# Design review: a nanobody against an Agrilus odorant-binding protein

A lysine at the end of a helix marked this site on an Agrilus odorant-binding protein, alongside an aromatic patch and a loop carrying proline and glutamate. All structures and binding effects here were predicted by computation, not observed in experiments.

Target sequence: MKILLFLLSCAFISNRIEASPMNEAQLANAAKLIRNVCQPKLKISDKLIENMHKGDFPENEKVMCYLECVLRMGQLMKNGKFDEKSALSQIPTLPPERQQPTRDSIKKCAEKGQNDDKCLAAFETAKCIYFDNPENYFLP

Starting nanobody: DVQLQASGGGSVQAGGSLRLSCVASQNIDDFNFMGWYRQVPGSQRERVALIARYFINYAGSVEGRFTISRDNAKNSIYLQMNNLKPEDSAVYYCRAGSILSYWGQGTQVTVSS

Numbering is sequential along each chain, not by an antibody scheme. Initially, binder Asp29 and Tyr54 hydrogen-bonded to that lysine, target Lys54, while binder Phe55 lay against target Phe131 and Pro134. Binder Tyr37 hydrogen-bonded to target Glu135, which also formed salt bridges with binder Arg47 and Arg95.

## 1. F33H, A52G, Y54L

The F33H, A52G, Y54L mutant was predicted to lose much of the starting design's affinity. No reliable pose emerged. Binder Phe33 had rested on target Glu135, Ala52 on target Lys54, and Tyr54 across target Asn51, Lys54, Gly55 and Asp56. Shrinking all three plausibly removed too much packing surface.

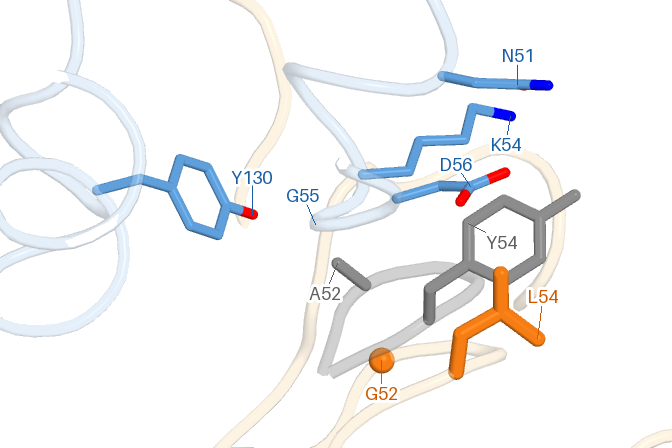
Y54L and A52G near target Asn51, Lys54 and Asp56, with old side chains gray, new ones orange and target residues blue. Here and below, any dashes link polar atoms that lie close in one sampled model; the text goes by what most predictions agree on, which may be fewer bonds.

## 2. F31Y, F33V, R95Y

Given F31Y, F33V and R95Y, the binder was expected to bind far worse than the start. Its placement became uncertain. Binder Phe31 had only grazed target Lys54, so the likelier costs lay at target Glu135: valine offered less surface than Phe33, and tyrosine could not replace the Arg95 salt bridge.

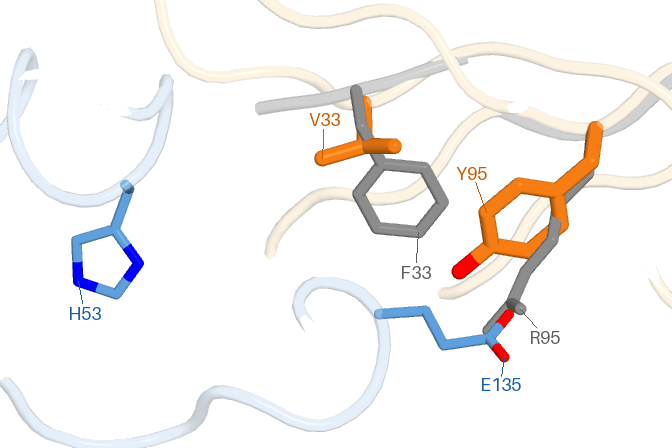
F33V and R95Y, overlaid on the earlier pose, near target His53 and Glu135.

## 3. A52S, Y54F

Following A52S and Y54F, the binder was predicted to bind more strongly, and both CDR2 substitutions were carried forward. Where alanine had merely touched target Lys54, the Ser52 hydroxyl hydrogen-bonded to its backbone. Binder Phe54 kept tyrosine's packing but not its backbone hydrogen bond, and Phe55 gained contact with target Lys54 and Gly55.

Binder Arg53 left target Lys54, and Arg95 lost its salt bridge. A closer fit around the helix end may have outweighed these losses, though neither substitution was tested alone.

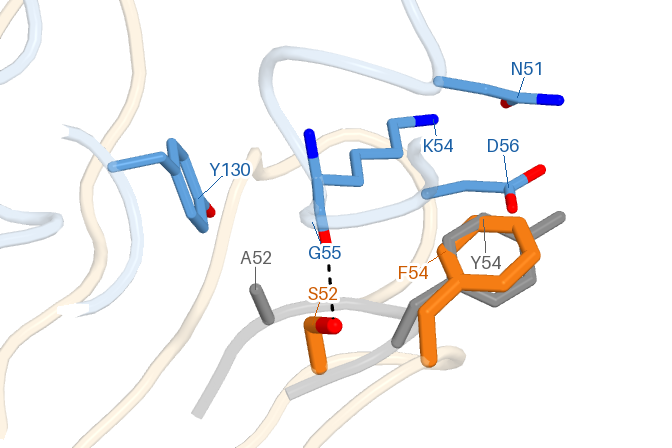
Y54F and A52S near target Lys54, Gly55 and Tyr130.

## 4. N32T, F54V, F55L

The N32T, F54V, F55L mutant fell far below the best design so far in computed affinity. It had no dependable pose. Binder Asn32 had touched target His53, while Phe54 and Phe55 together covered the surface from target Asn51 across to Pro134. Smaller aliphatic side chains probably could not span it.

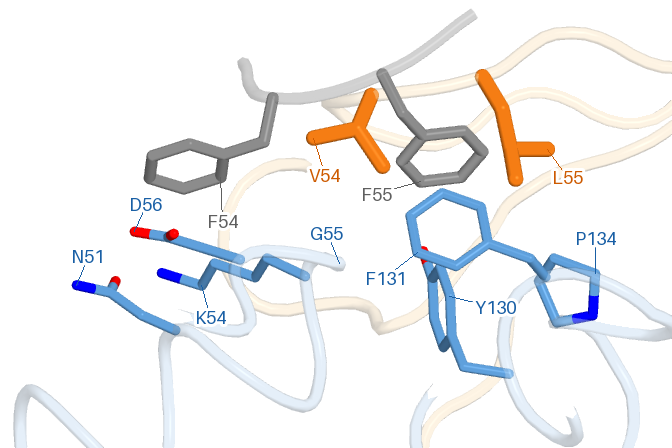
F55L and F54V near target Asn51, Lys54, Phe131 and Pro134.

## 5. N32Q, R95N

With N32Q and R95N, the binder was expected to bind much worse. Binder Gln32 still met target His53, but Asn95 lost arginine's marginal contact with target Glu135. Such small contact changes did not explain the drop, although arginine may have supplied longer-range attraction or supported CDR3.

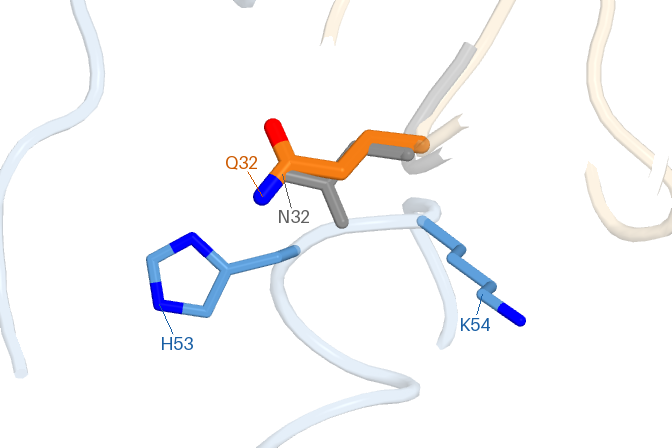
N32Q near target His53 and Lys54.

## 6. F33Q, F54L

After F33Q and F54L, modelled binding was far weaker. The complex could not be placed with confidence. Binder Phe33 had covered target Pro134 and Glu135, and Phe54 the turn around target Gly55. Both substitutions removed flat rings, suggesting that at least one surface needed a broad partner.

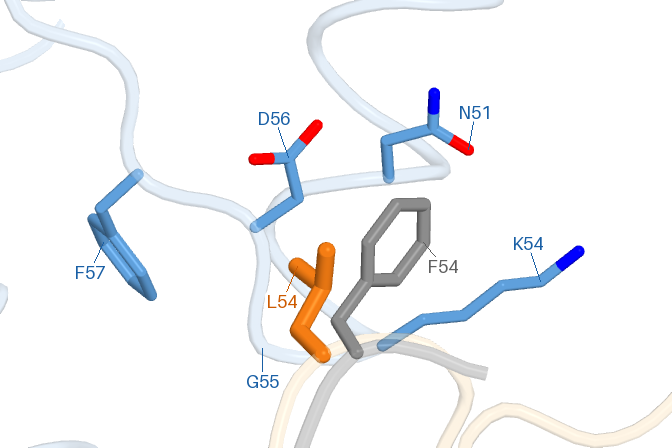
F54L, overlaid on the earlier pose, near target Asn51, Lys54, Gly55 and Asp56.

## 7. N32D, N57M, L100F

The N32D, N57M, L100F mutant gained predicted affinity and became the best design so far. Binder Met57 settled against target Phe131 and Pro134, which asparagine had only brushed; a flexible, nonpolar side chain plausibly suited that patch. Binder Asp32 stayed on target His53 and added negative charge near target Lys54. Neither leucine nor phenylalanine at binder position 100 made steady contact. The individual contributions remained unresolved.

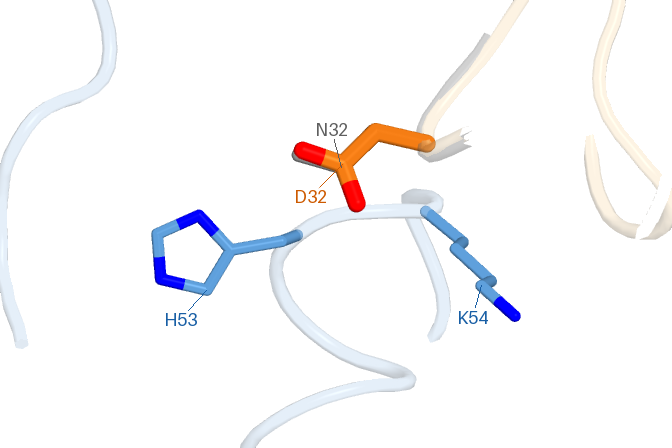
N32D near target His53 and Lys54.

## 8. F33L, F55W

Given F33L and F55W, the binder was expected to bind worse. Binder Leu33 retained contact with target Pro134 and Glu135. Trp55 kept most of phenylalanine's packing and hydrogen-bonded to target Tyr130 and the Lys54 backbone, while binder Asp32 gained a salt bridge to that lysine. However, binder Met57 lost target Phe131, perhaps crowded by the larger ring. Extra polar bonds did not guarantee improvement.

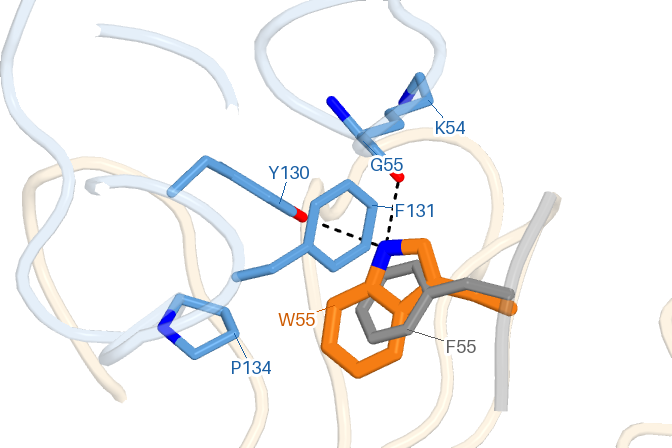
F55W near target Lys54, Tyr130, Phe131 and Pro134.

## 9. D32P, F33W, G97K

Following D32P, F33W and G97K, the binder bound more weakly in the model. Binder Pro32 and Trp33 kept their predecessors' partners. Lys97, unlike glycine, grazed target Glu135, while binder Arg95 stopped packing there. Adding proline or removing glycine may have strained the loops.

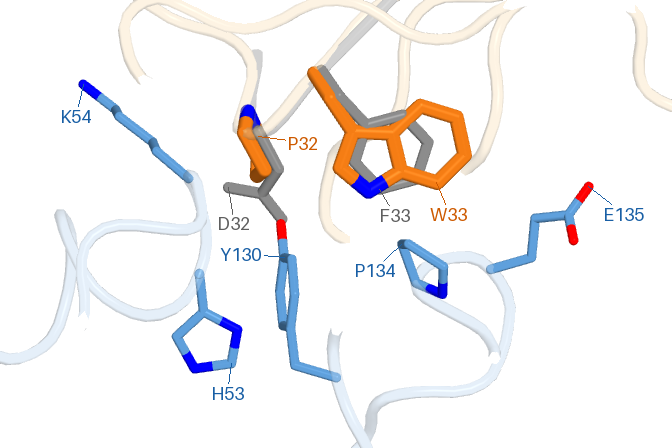
F33W and D32P near target His53, Pro134 and Glu135.

## 10. L50N, F54Q

The L50N, F54Q mutant suffered a large predicted loss of affinity. No convincing pose remained. Binder Leu50 had rested on target Pro134, and Phe54 on target Asn51, Lys54 and Asp56. Polar amides, costly to bury without hydrogen-bond partners, were probably poor replacements.

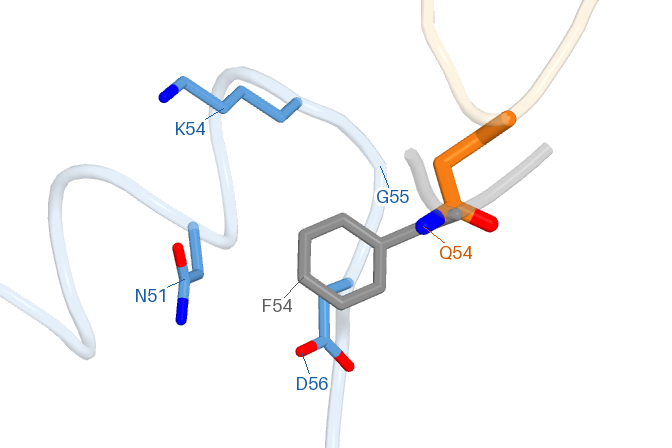
F54Q near target Asn51, Lys54 and Asp56.

## 11. L50F, R95Q

With L50F and R95Q, the binder was expected to bind far worse. Its pose was unresolved. A ring replacing binder Leu50 may have crowded target Pro134, while glutamine removed the positive charge that binder Arg95 had held against target Glu135.

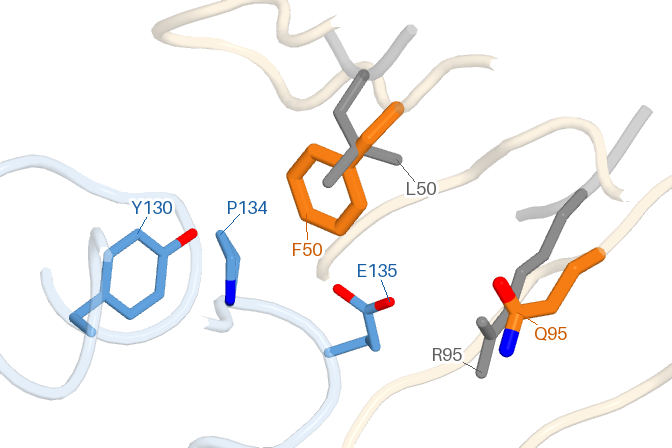
L50F and R95Q near target Tyr130, Pro134 and Glu135.

## 12. L50F, F54I

After L50F and F54I, computed binding was much weaker. Binder Phe50 reached target Glu135 as well as Pro134, but Ile54 touched only target Gly55 and Asp56, giving up Asn51 and Lys54. Binder Phe55 also lost target Lys54 and Gly55. New CDR3 contacts with target Glu24, Ala25 and Arg98 suggested that the nanobody had tilted away from the helix end.

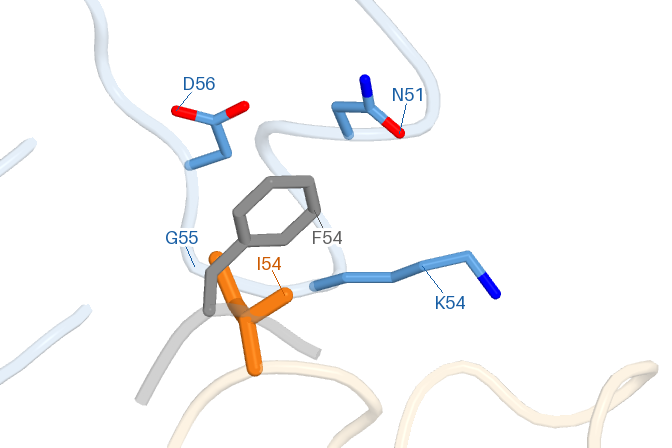
F54I near target Asn51, Lys54, Gly55 and Asp56.

## 13. D32N, M57E

The D32N, M57E mutant was predicted to lose affinity sharply. Binder Asn32 still met target His53, but Glu57 scarcely reached target Phe131 and Pro134, where methionine had packed. A restored salt bridge from binder Arg95 to target Glu135 did not compensate. Since earlier designs had tolerated Asn32, charge beside the nonpolar patch was the likelier cause.

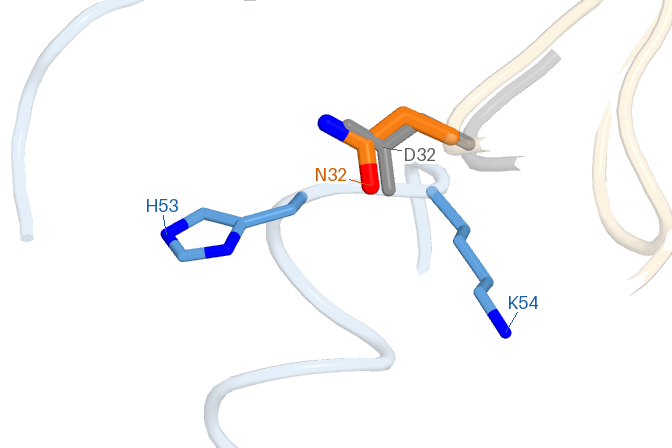
D32N near target His53 and Lys54.

## 14. L50F, F55Y

Given L50F and F55Y, the binder was expected to bind worse. Binder Phe50 again added target Glu135, but Tyr55 held only target Phe131 and Pro134, losing Lys54, Gly55 and Tyr130. Binder Phe33, Tyr37 and Met57 also lost packing, despite new hydrogen bonds from Ser52 and the Phe54 backbone. The added bulk or hydroxyl may have disturbed the fit.

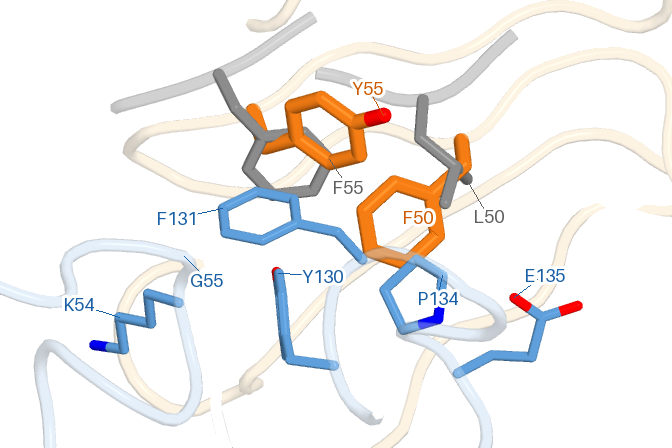
F55Y and L50F near target Tyr130, Phe131, Pro134 and Glu135.

## 15. F31G, F54Y

Following F31G and F54Y, predicted binding was far weaker. No trustworthy pose was found. Binder Tyr54 had fitted around target Lys54 in the starting design, which cast suspicion on Gly31. Although binder Phe31 had hardly touched that lysine, its ring may have held CDR1 in shape.

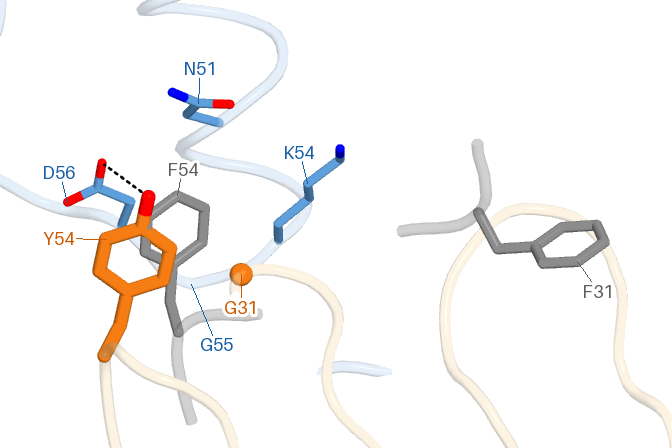
F54Y and F31G near target Asn51, Lys54 and Asp56.

## 16. F33W, S98G

The F33W, S98G mutant gained predicted affinity over the best design so far, and both substitutions were kept. Binder Trp33 lay on target Glu135 without phenylalanine's contact to Pro134, and binder Arg95 ceased packing on that glutamate. Binder position 98 made no steady contact before or after. The contacts did not explain the gain; a broader ring or a more flexible CDR3 might have helped.

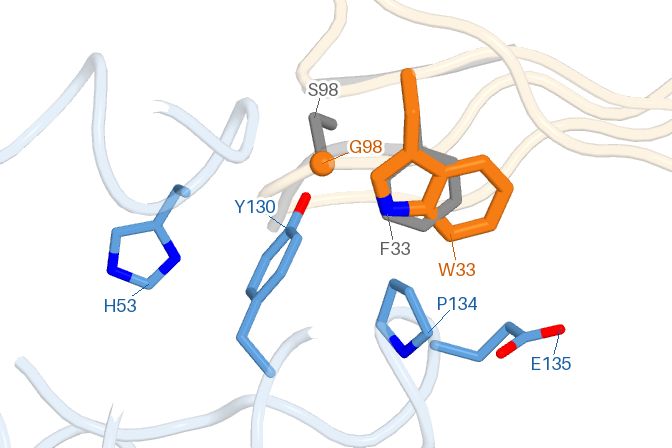
F33W and S98G near target His53, Pro134 and Glu135.

## The resulting design and what the target favored

Mutant 16 was the best overall, with predicted binding far better than the start. It carried N32D, F33W, A52S, Y54F, N57M, S98G and L100F.

Final sequence: DVQLQASGGGSVQAGGSLRLSCVASQNIDDFDWMGWYRQVPGSQRERVALISRFFIMYAGSVEGRFTISRDNAKNSIYLQMNNLKPEDSAVYYCRAGGIFSYWGQGTQVTVSS

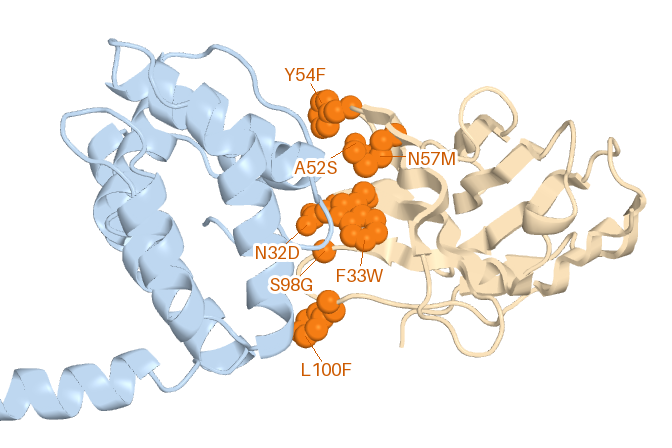
The final complex, with the target pale blue, the binder pale orange and side chains differing from the start as orange spheres.

Because substitutions always came in groups, each positional preference remained an inference. The predictions favored an interface built on CDR2: a small hydrogen-bonding Ser52 at the target Lys54 backbone, phenylalanines at binder positions 54 and 55 across the helix end and aromatic patch, and nonpolar Leu50 and Met57 against target Pro134. In CDR1, they favored Asp32 beside target His53 and a large aromatic at position 33 over target Glu135. Binder Asp29, Tyr37 and Arg47, never varied, supplied polar anchors.

The predictions disfavored mutants with nonaromatic residues at binder positions 33 or 54, any tested replacement of Leu50 or Phe55, or glutamate at 57. They also favored retaining binder Phe31 and Arg95, despite how little either finally touched the target.